Mutating a nanobody against a DNA ligase family protein

The surface this nanobody covers consists of a helix with exposed isoleucine and methionine, a strand rich in serine and arginine, and a nearby phenylalanine. It belongs to an ATP-dependent DNA ligase family profile domain-containing protein from Alphaproteobacteria.

Target sequence, possibly a single domain: MRGRKKPHGTENFILFDVVYQDGTRSSRRRIPSTHVGGLDGDKAVAALIEEQDRKIAEMSGVRRSPVKTFVRSSGQ

Starting nanobody: QLQLVESGGGLVQAGGSMRLSCAASGTNYDFPMGWHRQAPGKQRELVAKIEGGDTYYDDSVKGRFTISRDNTKNTVYLQMNSLKVEDTAVYYCAALDMVNLSKIYWGQGTQVTVSS

This is the structural model for those sequences.
């Protein structure tokens, strides 16, 4: 039974904190809720984070190291 | 679609200051946003980036430029101080919709000219 607070006003997103292998972090990463908790679970979320990171690197020219782990952001 | 409108460019003397604005139409999401510049005969280069409150600056502008965001207005600013002639370029705002990763959105650019 879940009693936790859900994010208000963004019902189709869940926020994640990401830790990279070089120790850097990305906070409050927006992931469509349709990718969370499905058949491929964490694998689907990890793949989307990596795709987002590739696109951010395309925009900026600055690459992230590989994802080490991720967890839902607190307060959700 | 996301649309970006830059403003604030113009002519300034070396040592002067200027503030650029980039207003994004659409949603109140906290998109990764950045400023790029392209000087004549050079490739476009990243100047500064902001993602979820985290900032990055190119070494050539650290200590002189500050990127900031007002999420209530979906606007990103670039405060440029101690301007040098080599800062002369067209400055472009860029943004990425993290949900719809189809493309990177670019503004039309604003000219910054620093005279000696």
């Amino acid at each position: 039974m879940r009693g936790r607070k859900k994010p208000h006003g963004t019902e189709n997103f869940i926020l994640f904190d990401v830790v990279y292998q070089d120790g850097t972090r990305s906070s409050r990463r927006r992931i469509p809720s349709t990718h969370v908790g499905g058949l491929d679970g964490d694998k689907a979320v990890a793949a989307l984070i990596e795709e987002q990171d590739r696109k951010i690197a395309e925009m900026s020219g600055v690459r992230r190291s590989p994802v080490k782990t991720f967890v839902r952001s607190s307060g959700q | 679609q996301l649309q970006l409108v830059e403003s604030g460019g113009g002519l300034v003397q070396a040592g002067g200051s200027m503030r650029l604005s980039c207003a994004a139409s659409g949603t109140n999401y906290d998109f990764p946003m950045g400023w790029h510049r392209q000087a004549p005969g050079k490739q476009r280069e990243l100047v500064a980036k902001i993602e979820g409150g985290d900032t990055y600056y190119d070494d050539s502008v650290k200590g002189r430029f500050t990127i900031s965001r007002d999420n209530t207005k979906n606007t990103v600013y670039l405060q440029m101080n101690s301007l040098k002639v080599e800062d002369t370029a067209v400055y472009y705002c860029a943004a990425l919709d993290m949900v719809n990763l189809s493309k990177i959105y670019w503004g039309q650019g604003t000219q910054v000219t620093v005279s000696s």

All structures and outcomes here are computed predictions, with nothing measured in a laboratory. Numbering is sequential along each chain.

Initially, the binder's CDR3 loop and framework lie against the helix, CDR2 meets the strand, and CDR1 reaches target F13 and R30. Each mutant is built on and compared with the baseline, the best binder so far.

The first mutant, Y29L+L96Y, replaces a CDR1 tyrosine resting on target F13 and R30 and a CDR3 leucine against target K55 and I56. Predicted affinity falls sharply, and no reliable binding arrangement emerges. A tyrosine ring may fit the helix poorly, although either mutation could be responsible.

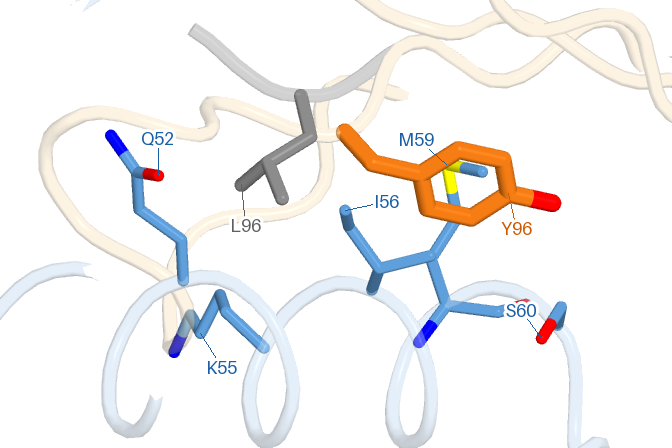
L96Y overlaid on the baseline pose near target K55, I56 and M59, with the old side chain gray, the new one orange and target residues blue. These views use one predicted model apiece and draw its polar contacts as dashes; the discussion ignores those that don't recur across predictions.

N28I+P32I changes two CDR1 residues: N28 has no stable partner, while P32 touches target I56. The mutant is predicted to bind better and becomes the baseline. I28 stays free and I32 keeps the contact, perhaps covering the nonpolar patch better than proline. Binder D30 takes over from Y29 on target F13, and Y29 gains a hydrogen bond to target R30.

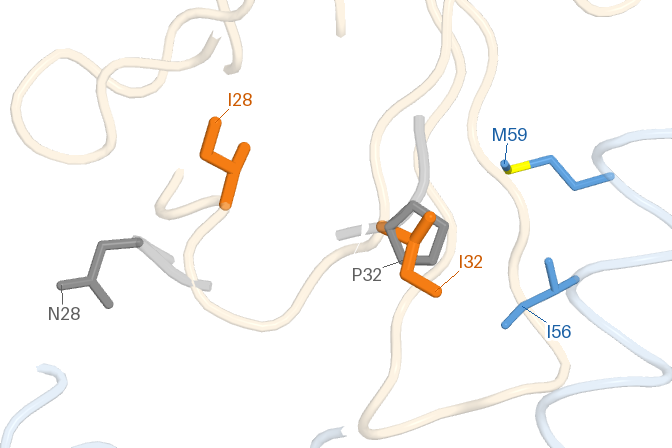
N28I+P32I with target I56 and M59.

In T27Y+I104N, the threonine has no steady contact, whereas the CDR3 isoleucine lies against target K55, E58 and M59. The modelled interaction gets much weaker, leaving the binder's placement uncertain. A polar amide is plausibly a poor substitute for hydrocarbon beside methionine.

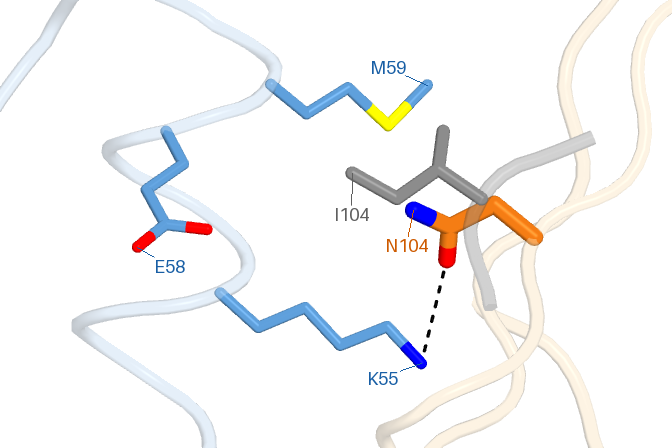
I104N beside target K55, E58 and M59.

T27I+Y56H+L101N alters the same threonine, a CDR2 tyrosine grazing target V62, and a CDR3 leucine on target E51, Q52 and K55. It is computed to be strongly unfavorable. Without a dependable model of the complex, the loss cannot be traced to one mutation.

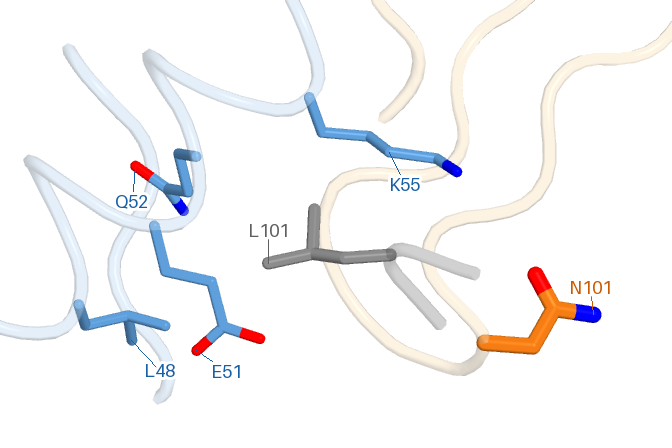
L101N overlaid on the baseline pose near target E51, Q52 and K55.

Next comes Y29L+D54H+A95M. Binder Y29 hydrogen-bonds to target R30, A95 brushes target M59, and D54 in CDR2 lies against target S26 and S27, bonding to the latter's backbone and side chain. Predicted binding is far worse, with no settled pose. Histidine may be unable to reproduce the compact aspartate's hydrogen bonds.

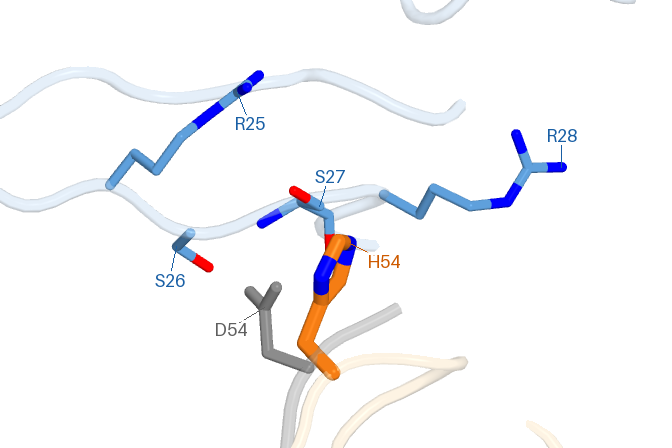
D54H overlaid on the baseline pose near target S26 and S27.

Y29F+D30I+K49G removes the tyrosine hydroxyl near target R30, an aspartate that touches target F13 and salt-bridges to R30, and a CDR2 lysine skimming the helix. Predicted affinity falls. Both new CDR1 side chains meet target F13, but the pose shifts and binder I104 leaves target K55 and E58. Nonpolar contact apparently fails to make up for the lost charge pair or lysine.

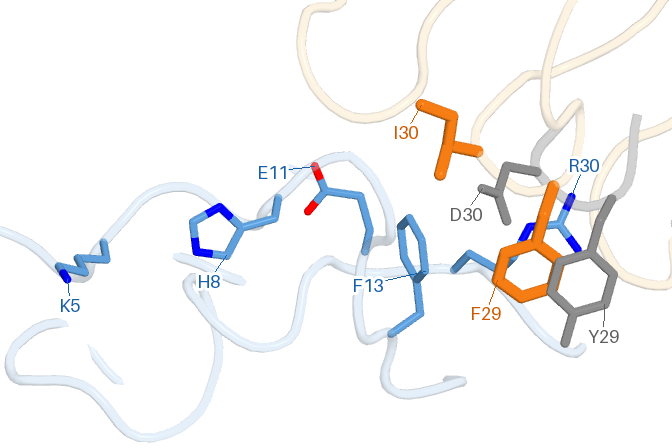
Y29F+D30I near target F13 and R30.

K49Y+E51Q+L101Q changes that lysine, the leucine on the helix, and binder E51, which forms salt bridges with target R29 and R64. The modelled interaction gets weaker, and its geometry is unreliable. Removing a negative charge beside two arginines is one possible cause.

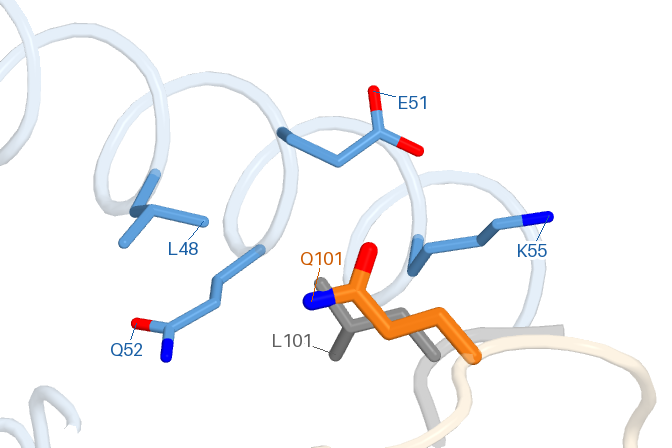
L101Q beside target E51, Q52 and K55.

Y29I+G52F+M98L spans all three loops: the tyrosine bonds to target R30, the glycine just reaches target S27 and R28, and the methionine rests on target Q52. Predicted affinity rises, making this the baseline. F52 lies against target R28 and R30, L98 touches target Q52 and I56, and I29 makes little contact. An aromatic ring suits arginine's flat charged group and may offset binder E51's lost salt bridge to target R29, though its effect is not isolated.

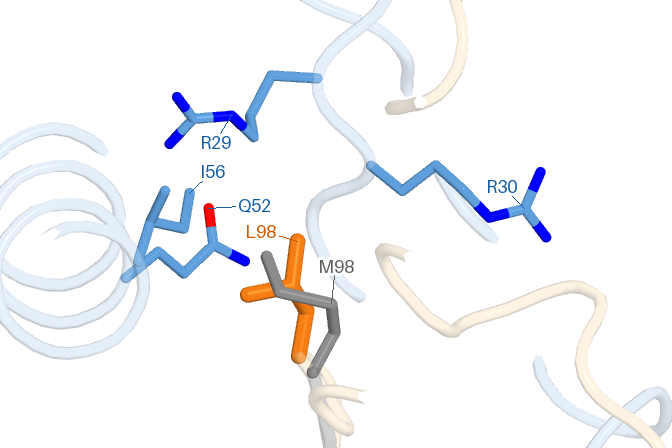
M98L with target R29, R30, Q52 and I56.

L101D+S102N replaces the leucine on target E51, Q52 and K55 and a serine grazing K55. Predicted affinity is essentially unchanged, and the baseline stays. D101 makes no lasting contact, but N102 forms a backbone hydrogen bond with target K55, and binder L96 and L98 touch more of the helix. These gains may compensate for the leucine.

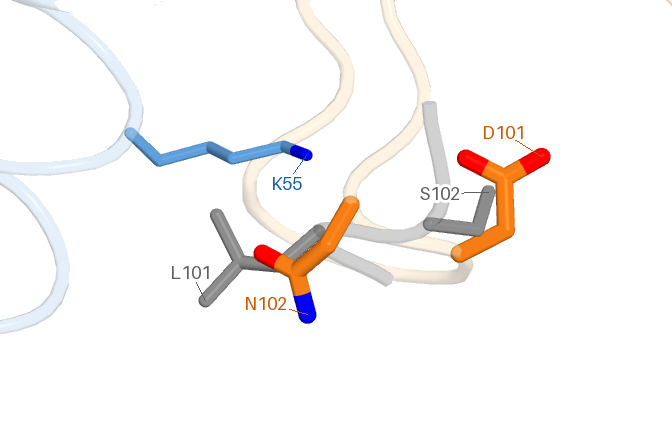
L101D+S102N near target K55, with the baseline overlaid on the new pose.

D30Q+A94Y changes the aspartate paired with target R30 and an alanine against target M59. The mutant is predicted to bind far worse and cannot be placed with confidence. Glutamine lacks the charge for a salt bridge, and tyrosine may overfill the alanine's space.

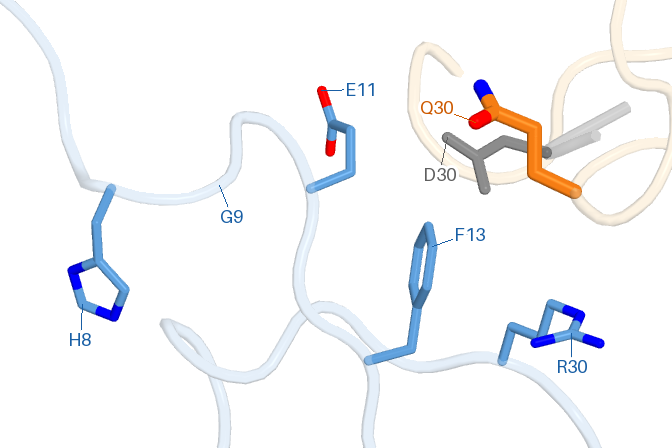
D30Q near target F13 and R30.

In L96M+N100G+Y105W, all within CDR3, the leucine contacts target K55 and I56, the asparagine touches target K5, and the tyrosine has no regular partner. Predicted affinity falls steeply. M96 keeps both contacts and adds target M59, while G100 and W105 make none. Binder D30 leaves target F13 and F52 leaves target R28, though these changes hardly explain so large a loss.

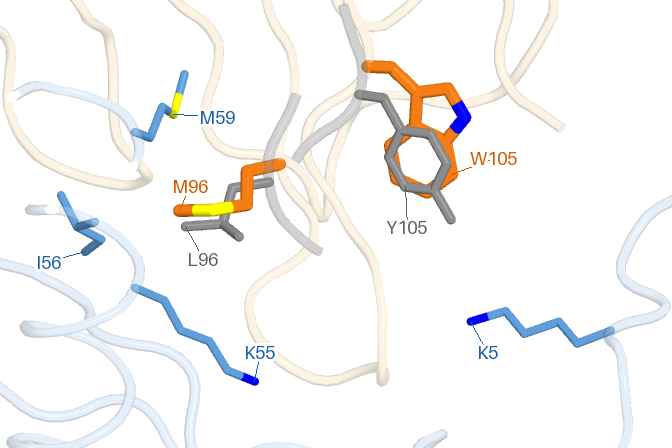
L96M+Y105W with target K5, K55, I56 and M59.

D54H+N100W replaces the aspartate bonded to target S27 and the asparagine on target K5. The pair is computed to be highly unfavorable and yields no trustworthy pose. A second loss involving D54H suggests that the strand contact matters, although tryptophan's bulk could contribute.

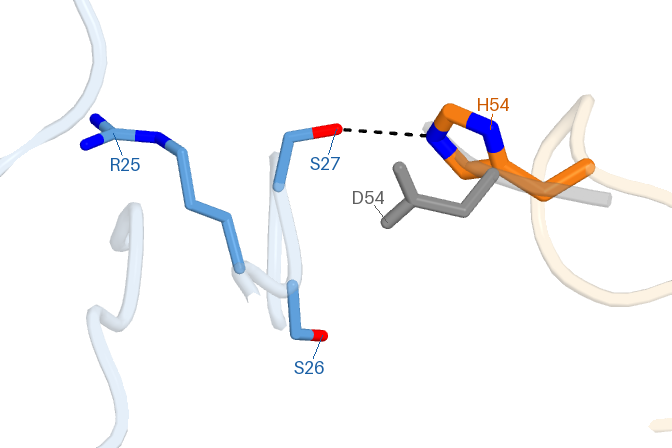
D54H beside target R25, S26 and S27.

I29T+G53T+D97H alters an isoleucine lightly touching target G9 and R30, a CDR2 glycine bonded backbone to backbone with target S27, and a CDR3 aspartate bonded to target H8. The modelled interaction weakens. Both hydrogen bonds vanish, T29 only grazes target R30, and binder F52 loses that arginine. Glycine may allow a backbone shape that threonine resists.

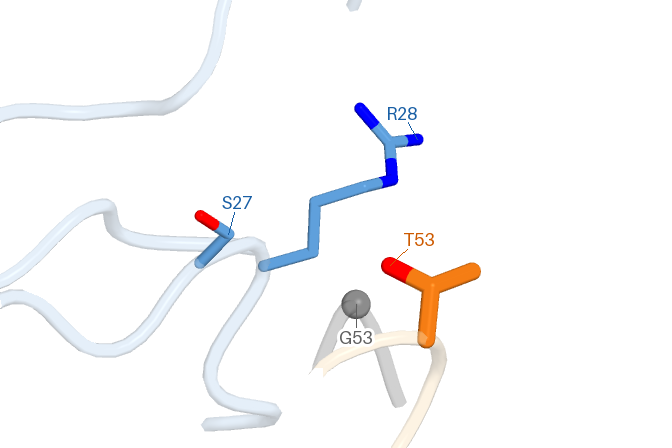
G53T beside target S27 and R28.

E51Q+D97E+L101I makes conservative changes to residues that meet target S26, H8 and the helix, respectively. Predicted binding is much worse, and no convincing complex forms. Small changes in charge or reach may upset the hydrogen bonds, but the cause remains unresolved.

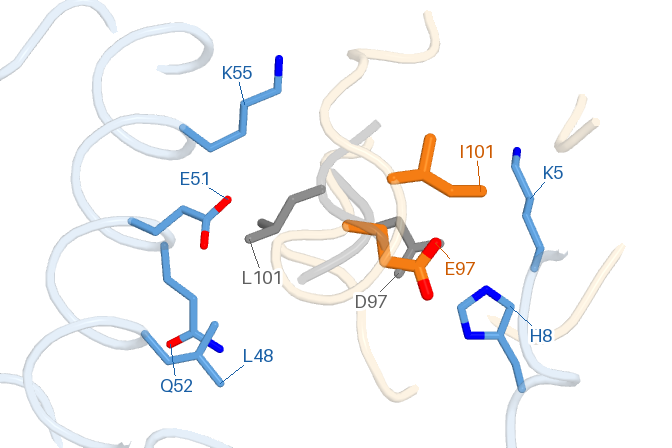
D97E+L101I overlaid on the baseline pose near target H8, Q52 and K55.

L98M+V99R+K103N changes CDR3 where leucine meets target Q52 and I56, valine meets target H8 and F13, and lysine brushes target K55. The modelled interaction gets stronger, and this becomes the baseline. M98 retains target Q52, N103 still brushes K55, and R99 keeps target F13 while bonding to the backbone of target E11. Arginine's long stem and polar tip may serve both roles, and removing a lysine near target K55 may ease repulsion.

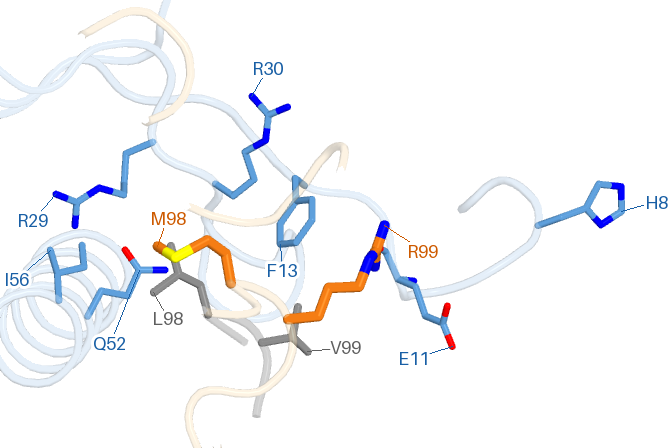
L98M+V99R with target E11, F13, Q52 and I56.

F52G+D54S+M98L replaces the ring on target R28 and R30, the aspartate on target S26 and S27, and the methionine on target Q52. Predicted affinity drops greatly, with no clear pose. Since an earlier baseline accommodates L98, stripping two side chains from the strand contact is the likelier cause.

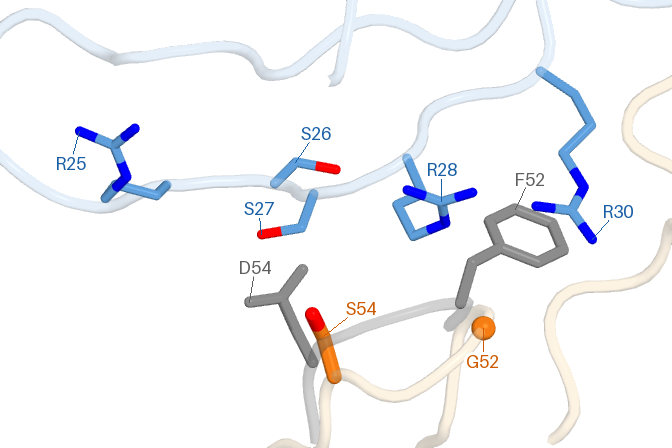
F52G+D54S overlaid on the baseline pose near target S26, S27, R28 and R30.

L96Q+R99K exchanges the leucine on target K55 and I56 and the arginine at target E11 and F13. It is computed to be very unfavorable, and its contacts cannot be assigned. Glutamine may lack the shape and nonpolar surface that fit the helix, while lysine keeps arginine's charge without its bonding geometry.

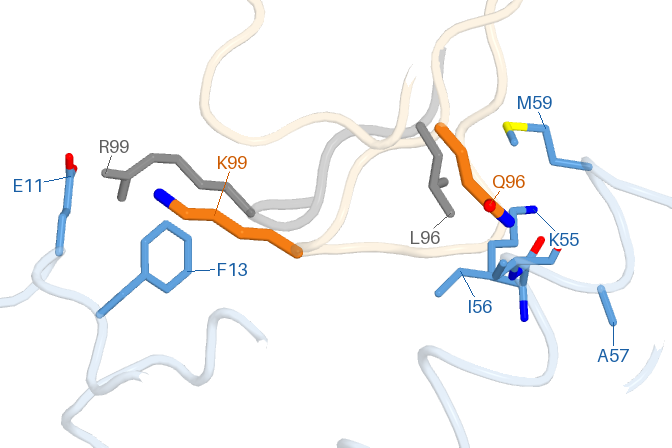
L96Q+R99K overlaid on the baseline pose near target E11, F13, K55 and I56.

D54L+A95T+L101H changes the aspartate bonded to target S27, the alanine near target M59, and the leucine on target E51, Q52 and K55. The mutant is predicted to bind much worse, in no well-defined orientation. Leucine's side chain cannot form hydrogen bonds, which again points tentatively to position 54.

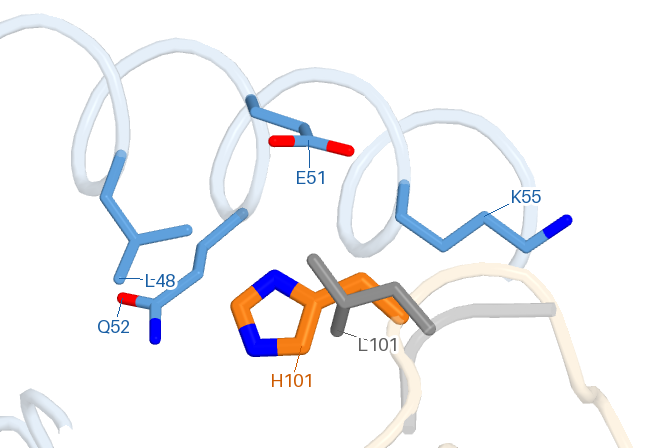
L101H overlaid on the baseline pose near target E51, Q52 and K55.

The best design carries N28I+Y29I+P32I+G52F+V99R+K103N, with position 98 back to methionine. It is predicted to bind far better than the start, through a confidently modelled interface.

Final nanobody: QLQLVESGGGLVQAGGSMRLSCAASGTIIDFIMGWHRQAPGKQRELVAKIEFGDTYYDDSVKGRFTISRDNTKNTVYLQMNSLKVEDTAVYYCAALDMRNLSNIYWGQGTQVTVSS

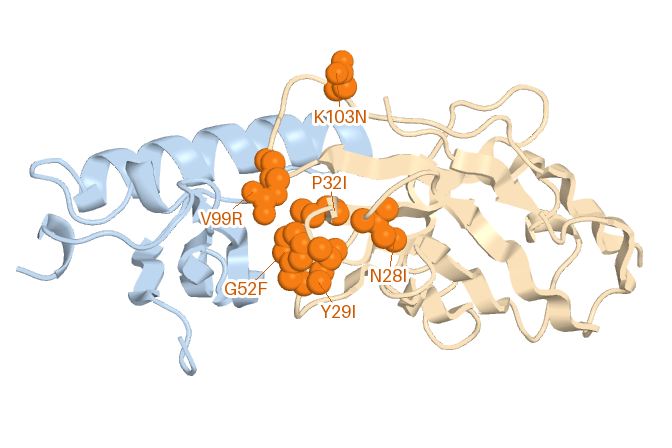
The final complex, with the target pale blue, the binder pale orange and side chains that differ from the start as orange spheres.

Along the target helix, the predictions favor fitted nonpolar side chains: binder I32 and L96 on target I56, small A94 and branched I104 on target M59, and methionine or leucine at 98 on target Q52. Framework H36 and L46 add contacts with target M59 and S60. Along the strand, they favor acidic binder residues at 30, 51 and 54, glycine at 53, and an aromatic ring at 52 against target R28 and R30. Arginine at binder position 99 suits target F13 and the E11 backbone.

The predictions discourage removing those acids, reshaping L96, enlarging A94 or making I104 polar, whereas L101 is replaceable in at least one setting. Because every mutant combines mutations, each of these preferences is an inference.